# Mutating a minibinder against chaperone protein HscA

The target is chaperone protein HscA from Betaproteobacteria, possibly a single domain of it.

Target sequence: MTTNIEANIVVKPSYGLSEEQILTMLKSSFGAAEADKQARALAEAKVEATGLILAIEAALQQDSHLLTDAEKFAILEALSQLKALIDGVDHHAIHQATEALNVATEAFAAKRMDASVSRALTGKDVAQLDL

Starting minibinder sequence: MSRRRRRRRRLRRILKKRLRRVLRLIRILRKKLGLSKEIEKELEKKAKDVSEEYQDSFDPTSVIEFPERVAKAIKEFLEKQR

A model of the two together, with the target as the first chain:
């Protein structure tokens, strides 16, 4: 019954690791840290992209009447490109497409500004107000 | 320069440009609406306060959301002036 496996003192025994084994363990720890950093970067890119997609879709639902067909199609194309990337693993590509969508919607944001501020000041839909 | 710092710098430039446009719109529409200069100053302050909420943002939604936030602040102020 008694197998003296509980040699409290003797359990110290991994002291036989070679320098090569120690370096391997250190490289493995650094690899895990880098993998964690990459996973966090990917998660952050996805959260950011999802937020922008939702914001742009809400803005289009409210104010797409402010856009020409060409402007609308350019935004929808940038939106589609980001959606195609968002479930992938390339966080650099996701960031690039997020920035492209942000740039593509810059003029839309300007048109929304004029309409929203004018509506708040006048109480009217201002699509035609300051022509 | 990091991606976040480059984006933050770009967003500040864009939002500063948008703020200047809002201030111009307030001044033009004040005359058309007969609003006092005191109300104009308060509206300009509301727009500037909203702009400060975004001054260190790197969030790409800032550009598309800023119009709504400014309009909301203006509308709430004007409703209090009844």
């Amino acid at each position: 019954m008694t197998t003296n496996i509980e040699a409290n003192i003797v359990v110290k025994p991994s002291y036989g690791l070679s320098e090569e084994q120690i370096l391997t363990m250190l490289k493995s720890s650094f690899g895990a840290a880098e993998a964690d950093k990459q996973a966090r970067a990917l998660a952050e890119a996805k959260v950011e992209a999802t937020g922008l997609i939702l914001a742009i879709e809400a803005a289009l639902q409210q104010d797409s009447h402010l856009l020409t067909d060409a402007e609308k199609f350019a935004i929808l194309e940038a939106l589609s490109q980001l959606k195609a990337l968002i479930d992938g693993v390339d966080h650099h590509a996701i960031h690039q497409a997020t920035e492209a969508l942000n740039v593509a919607t810059e003029a839309f944001a300007a048109k929304r500004m004029d309409a929203s501020v004018s509506r708040a000041l006048t109480g009217k839909d201002v699509a035609q107000l300051d022509l | 320069m990091s991606r976040r710092r480059r984006r933050r710098r770009r967003l500040r430039r864009i939002l500063k440009k948008r703020l200047r446009r809002v201030l111009r719109l307030i001044r033009i529409l004040r005359k058309k609406l007969g609003l006092s200069k005191e109300i104009e100053k308060e509206l300009e302050k509301k727009a500037k306060d909203v702009s400060e909420e975004y001054q260190d943002s790197f969030d790409p939604t800032s550009v598309i959301e800023f119009p709504e936030r400014v309009a909301k602040a203006i509308k709430e102020f004007l409703e209090k002036q009844r």

Nothing here is measured: every structure and every effect is a prediction.

## Glu68Ser

Problem: The starting design is the first template, the running best on which each variant is built. What does Glu68Ser, in the binder's third helix, do to it?

Solution: Glu68Ser outperforms the template in silico and is carried forward. Glu68 forms a salt bridge with the target's Arg112, whereas serine hydrogen-bonds to it. Elsewhere, binder Arg3 loses its salt bridge to target Glu48. A small polar group seems sufficient beside Arg112, though the contacts do not explain why it does better.

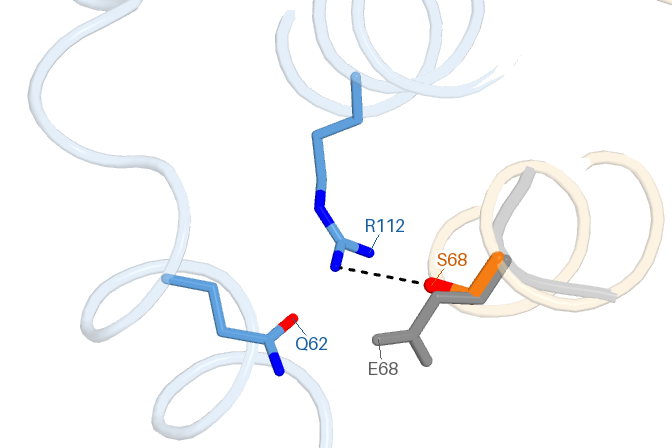
Glu68Ser near target Gln62 and Arg112, with the old side chain in gray, the new one in orange and target residues in blue. Only one of the repeated predictions is pictured each time, with dashes for its possible hydrogen bonds; the text counts only contacts that most of the models share.

## Ser51Phe/Thr61Glu

Problem: How does the binder respond to Ser51Phe in its second helix together with Thr61Glu in the following loop?

Solution: The pair is predicted to be strongly deleterious, and the template stays. In the template, Ser51 has no stable contact with the target, while Thr61 rests against target Leu52 and Ala55. The variant cannot be placed reliably on the target, so neither mutation can be singled out.

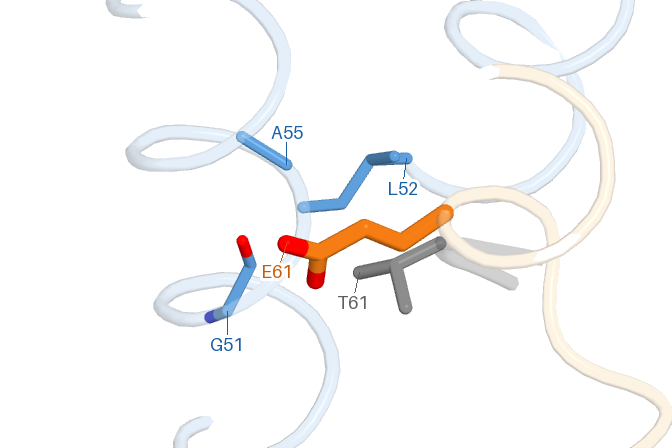
Thr61Glu, overlaid on the template's pose, with target Gly51, Leu52 and Ala55.

## Val22Met/Ile74Leu

Problem: Val22Met in the first helix and Ile74Leu in the third both exchange one hydrophobic residue for another. What follows?

Solution: Predicted affinity decreases sharply, and both mutations are dropped. Binder Val22 lies against target Met113 and Val117, and binder Ile74 against target Ala120 and Leu121. No trustworthy binding arrangement emerges for the variant. Both original residues branch close to the backbone, so shape may matter as well as hydrophobicity at one or both sites.

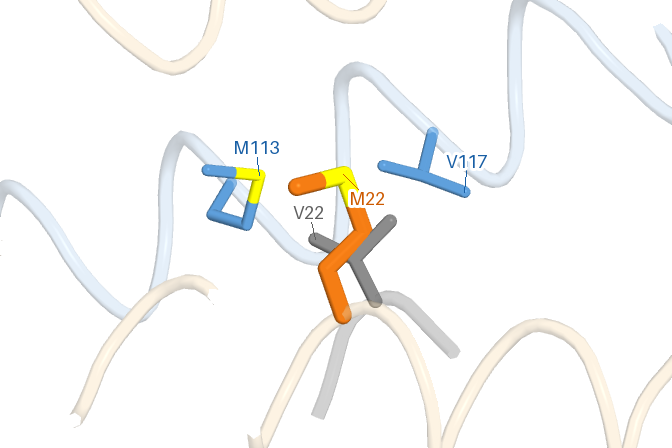
Val22Met beside target Met113 and Val117.

## Glu44Leu

Problem: What happens when Glu44Leu removes a charge from the binder's second helix?

Solution: This variant underperforms in silico and is set aside. Neither glutamate nor leucine holds a lasting contact with the target, so the interface offers no explanation.

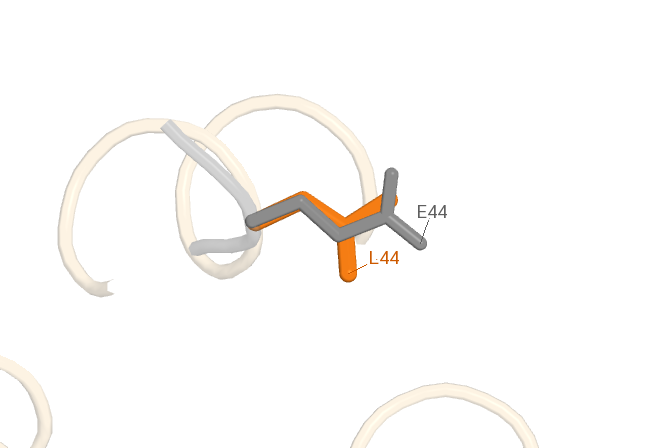
Glu44Leu, with no target residue close enough to draw.

## Arg10Met/Glu79Asp

Problem: What is the effect of Arg10Met in the first helix combined with Glu79Asp in the third?

Solution: The predicted effect is strongly negative, leaving the template unchanged. Binder Arg10 forms salt bridges with target Glu99 and Glu106 and a hydrogen bond with Asn102, while binder Glu79 has no persistent partner on the target. The variant's placement is too uncertain to give contacts. Losing a positive charge at this acidic patch is the likelier cause, although Arg10Met is not tested alone.

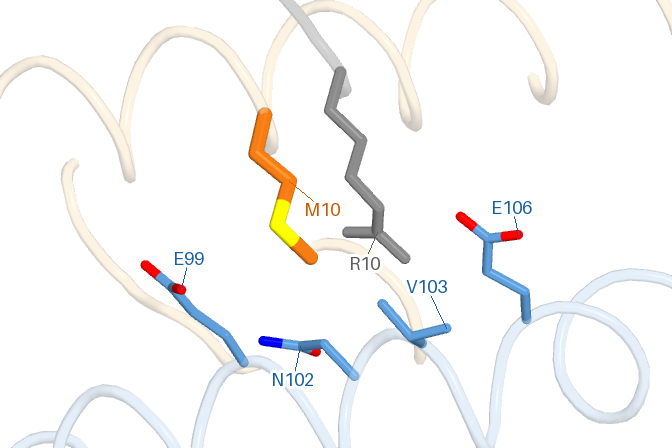
Arg10Met with target Glu99, Asn102, Val103 and Glu106.

## Leu29Tyr/Ser51Phe

Problem: Leu29Tyr and Ser51Phe put aromatic rings in the first and second helices. How does this variant compare?

Solution: Predicted affinity increases, and both mutations enter the template. Binder Leu29 touches target Leu121 and Thr122; tyrosine keeps these contacts and also reaches Ser118. Phe51, like the serine before it, stays out of regular contact with the target. The broader surface of Tyr29 plausibly drives the gain, though the pairing leaves that unproven. Phe51 is evidently tolerated in this setting.

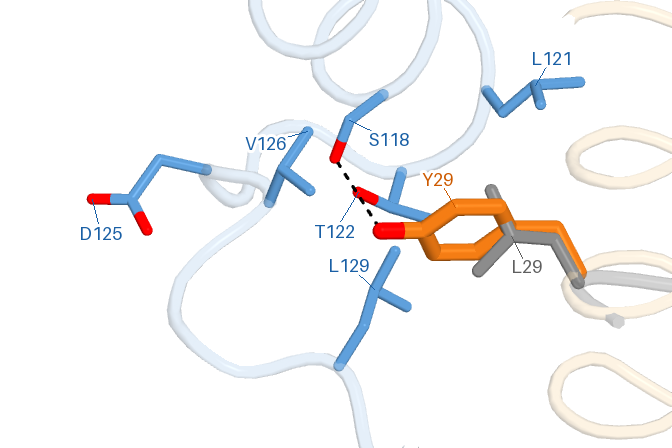
Leu29Tyr with target Ser118, Leu121, Thr122, Asp125, Val126 and Leu129.

## Glu44Leu in the Tyr29/Phe51 template

Problem: What does Glu44Leu do in a binder that now carries Tyr29 and Phe51?

Solution: Here it is predicted to be neutral and is not adopted. Binder position 44 again makes no sustained contact with the target. The contrast with the earlier result suggests that a mutation's effect can depend on the surrounding sequence.

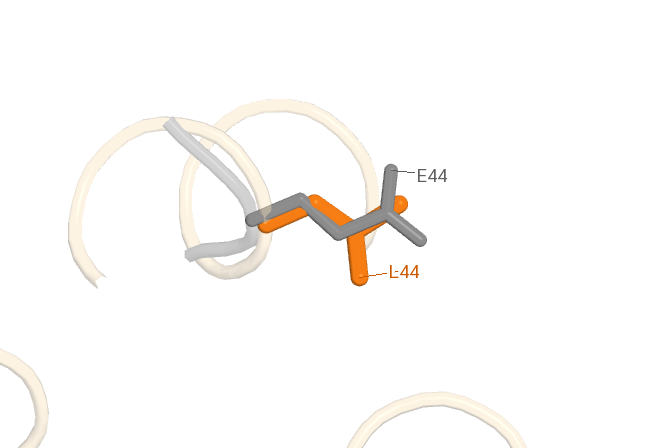
Glu44Leu in the updated template, with no target residue within drawing range.

## Leu23Lys/Arg82Gln

Problem: How does the design fare with Leu23Lys in its first helix and Arg82Gln at its C-terminus?

Solution: The combination is predicted to be beneficial and becomes the template. Neither binder position engages the target consistently, before or after, so contacts do not account for the gain. An effect on the binder's own fold or charge distribution is possible, and could come from either mutation.

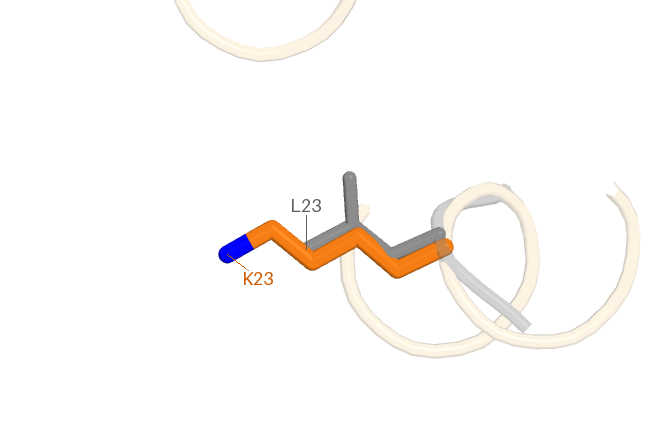
Leu23Lys, with no target residue near enough to show.

## Ile26Leu/Thr61Glu

Problem: What results from pairing Ile26Leu in the first helix with the loop mutation Thr61Glu?

Solution: The predicted effect is positive, and both mutations are kept. Binder Leu26 meets target Leu121 just as isoleucine does. Binder Glu61 retains the contacts with target Leu52 and Ala55 and adds Gly51, perhaps because its longer side chain can lie along the helix surface.

Elsewhere, binder Tyr29 gains a hydrogen bond to target Ser118, and binder Leu33 settles against target Leu121 and Thr122. Binder Pro67 loses a backbone hydrogen bond to target Ser116. Credit cannot be divided between the mutations. Glu61 and Phe51 now coexist, so their earlier failure together appears to depend on context.

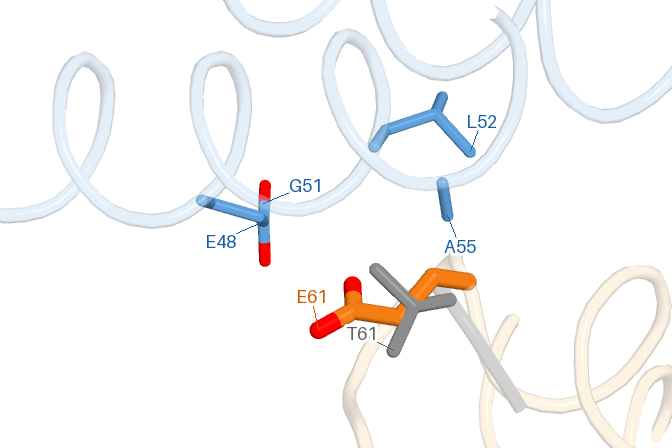
Thr61Glu with target Glu48, Gly51, Leu52 and Ala55.

## Arg9Leu/Glu44Leu

Problem: Arg9Leu and Glu44Leu replace opposite charges in the first and second helices with leucine. What is the result?

Solution: Predicted affinity is essentially unchanged, so the template stands. Neither binder position has a steady partner on the target in either form. Binder Val22 loses its contact with target Val117, at no evident overall cost.

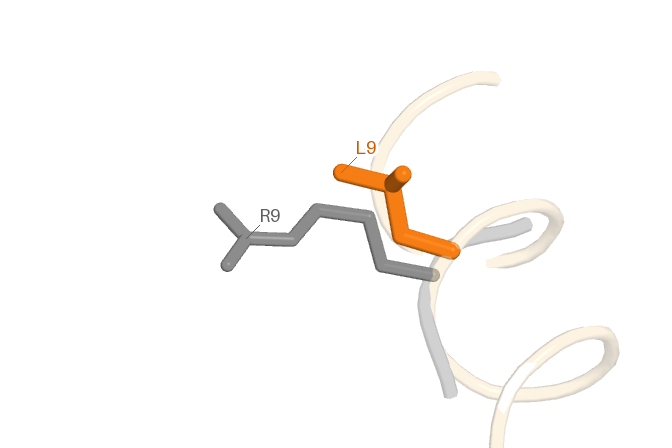
Arg9Leu, with no target residue close enough to appear.

## Leu33Val/Ser68Lys

Problem: How do Leu33Val in the first helix and Ser68Lys in the third affect the design?

Solution: The variant underperforms in silico and is discarded. The shorter binder Val33 still touches target Thr122 but no longer reaches Leu121. Binder Lys68 trades serine's hydrogen bond to target Arg112 for a positive charge close to that arginine. Poorer packing and charge repulsion could each contribute.

Although binder Pro67 regains its backbone hydrogen bond to target Ser116, binder Val22, Leu25 and Val70 lose touch with target Val117, Asp114 and Met113, respectively.

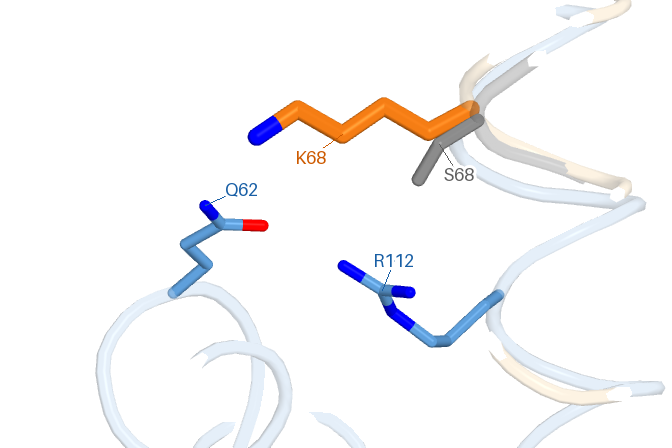
Ser68Lys near target Gln62 and Arg112.

## Lys48Arg/Gln81Leu

Problem: What comes of Lys48Arg in the binder's second helix together with Gln81Leu at the end of its third?

Solution: The pair is predicted to be neutral and is not retained. Old and new side chains alike lack stable target contacts, which is consistent with the small difference.

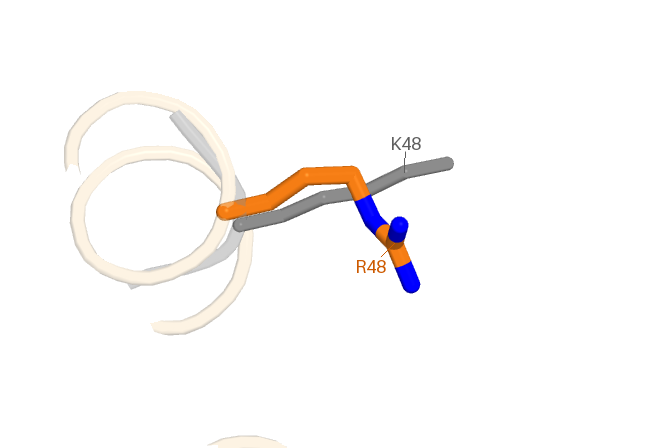
Lys48Arg, with no target residue in range to draw.

## Pro60Phe

Problem: What does Pro60Phe do in the loop between the second and third helices?

Solution: Predicted affinity decreases steeply, and proline stays. Binder Pro60 nestles against target Glu48, Leu52 and Thr98, and its backbone hydrogen-bonds to Asn102. Phenylalanine touches Glu48, Thr98 and Asn102 but gives up Leu52 and the hydrogen bond.

Binder Ile14, Arg18 and Val22 also lose contact with target Glu106, Ala110 and Val117, respectively. This single mutation suggests that compact, rigid proline seats the loop, and that a bulky replacement disturbs the first helix as well.

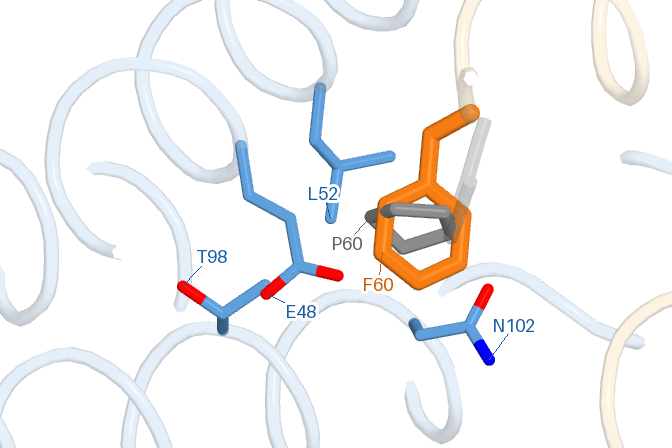
Pro60Phe with target Glu48, Leu52, Thr98 and Asn102.

## Arg3Glu/Tyr29Leu

Problem: Arg3Glu reverses a charge in the first helix, and Tyr29Leu restores a starting residue. How does the variant perform?

Solution: It underperforms by a wide margin in silico, and the template is retained. Binder Arg3 leans on target His95 and hydrogen-bonds to it, whereas glutamate makes no lasting contact. Binder Tyr29 by now covers target Ser118, Leu121, Thr122, Leu129 and Leu131, with a hydrogen bond to Ser118; leucine reaches only Leu121.

Binder Arg7 also loses its salt bridge to target Glu99, and binder Arg10 its links to target Asn102 and Glu106. Both ends of the helix appear to loosen, though each mutation's share is unknown.

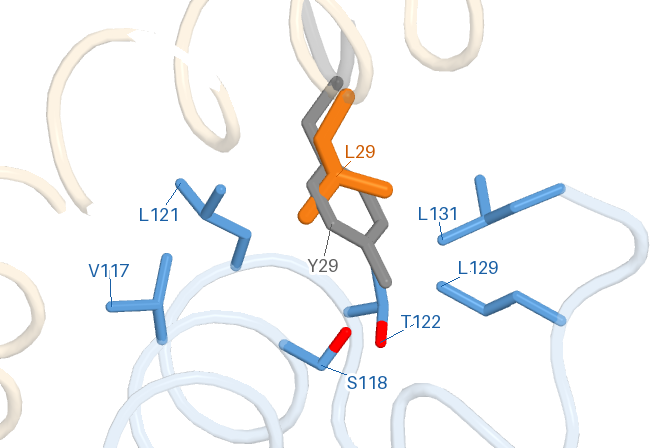
Tyr29Leu with target Val117, Ser118, Leu121, Thr122, Leu129 and Leu131.

## Arg18Lys/Leu43Val

Problem: Arg18Lys in the first helix and Leu43Val in the second each preserve side-chain character. What is their joint effect?

Solution: Together they are predicted to be strongly deleterious, and neither is kept. Binder Arg18 lies against target Ala110 and Met113, while lysine touches Ala109 and Met113. Binder Leu43 only grazes target Leu121, and valine loses even that.

Binder Val22, Leu25 and Ile74 also part from target Val117, Asp114 and Leu121, respectively. Either mutation might shift how the helices sit, so conserving charge or hydrophobicity need not conserve the fit.

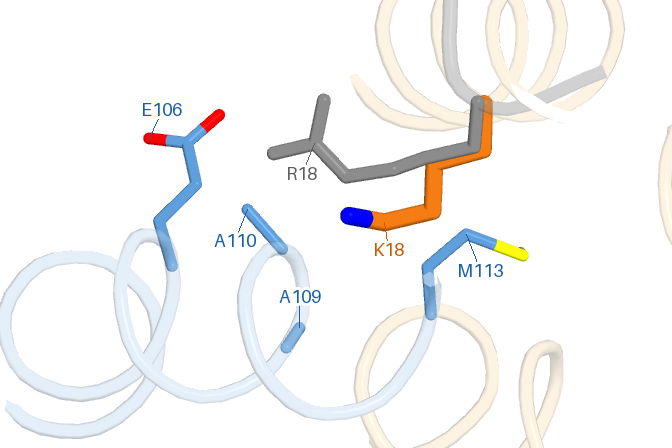
Arg18Lys with target Glu106, Ala109, Ala110 and Met113.

## Arg3Gln/Ala71Arg

Problem: What happens with Arg3Gln in the first helix and Ala71Arg in the third?

Solution: The predicted effect is negligible, and the template stays. Binder Gln3 preserves both the packing and the hydrogen bond with target His95, suggesting that a positive charge is not essential there. Binder Arg71 touches target Ser116 as alanine does, but brings a like charge near target Arg119.

Binder Pro67 gains the backbone hydrogen bond to target Ser116, while binder Leu26 and Ile74 lose target Leu121 and binder Tyr29 loses target Leu131. Gains and losses may offset each other.

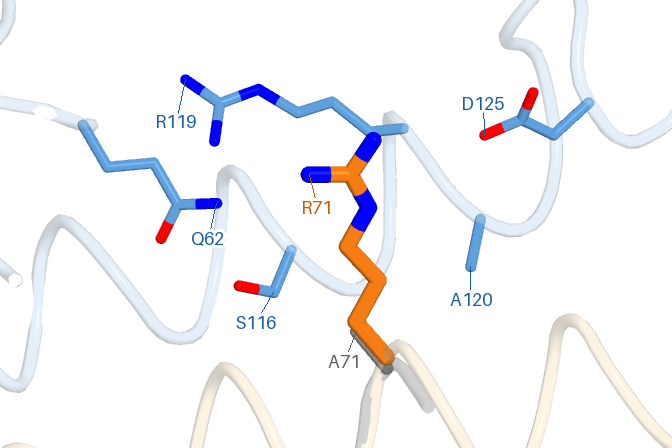
Ala71Arg with target Gln62, Ser116, Arg119, Ala120 and Asp125.

## The final design and what HscA favors

The best design carries Leu23Lys/Ile26Leu/Leu29Tyr/Ser51Phe/Thr61Glu/Glu68Ser/Arg82Gln. It far outperforms the starting design in silico, and its interface is predicted with confidence.

Final sequence: MSRRRRRRRRLRRILKKRLRRVKRLLRIYRKKLGLSKEIEKELEKKAKDVFEEYQDSFDPESVIEFPSRVAKAIKEFLEKQQ

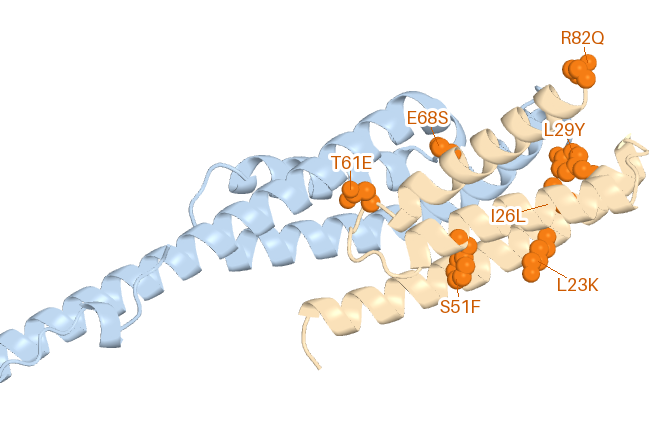
The whole final complex, with the target in pale blue, the binder in pale orange and side chains that differ from the start as orange spheres.

The predictions favor positive charges opposite the target's acidic residues: binder Arg7 at Glu48 and Glu99, Arg10 at Glu106, and Arg21 at Asp114. Binder position 3 appears to need a hydrogen-bonding partner for target His95, which arginine or glutamine supplies.

Around target Met113, Val117 and Leu121, they favor closely fitted hydrophobic residues: binder Val22, Leu25, Leu26, Leu33, Ile74 and Leu78. Binder Tyr29 adds a broad ring and a hydrogen bond to target Ser118, while Arg18 covers target Ala110 and Met113.

In the loop, the predictions favor compact Pro60 against target Leu52 and Thr98. Just beyond it, binder Ile64, never mutated here, lies among target Ile56, Phe108 and Arg112, and small, polar Ser68 suits that same arginine.

The clearest thing to avoid is a bulky ring at binder position 60. Paired mutations also argue, less directly, against a negative charge at 3, loss of the charge at 10, smaller side chains at 29 or 33, a positive charge at 68, and assuming that similar residues are interchangeable at 18, 22, 43 or 74.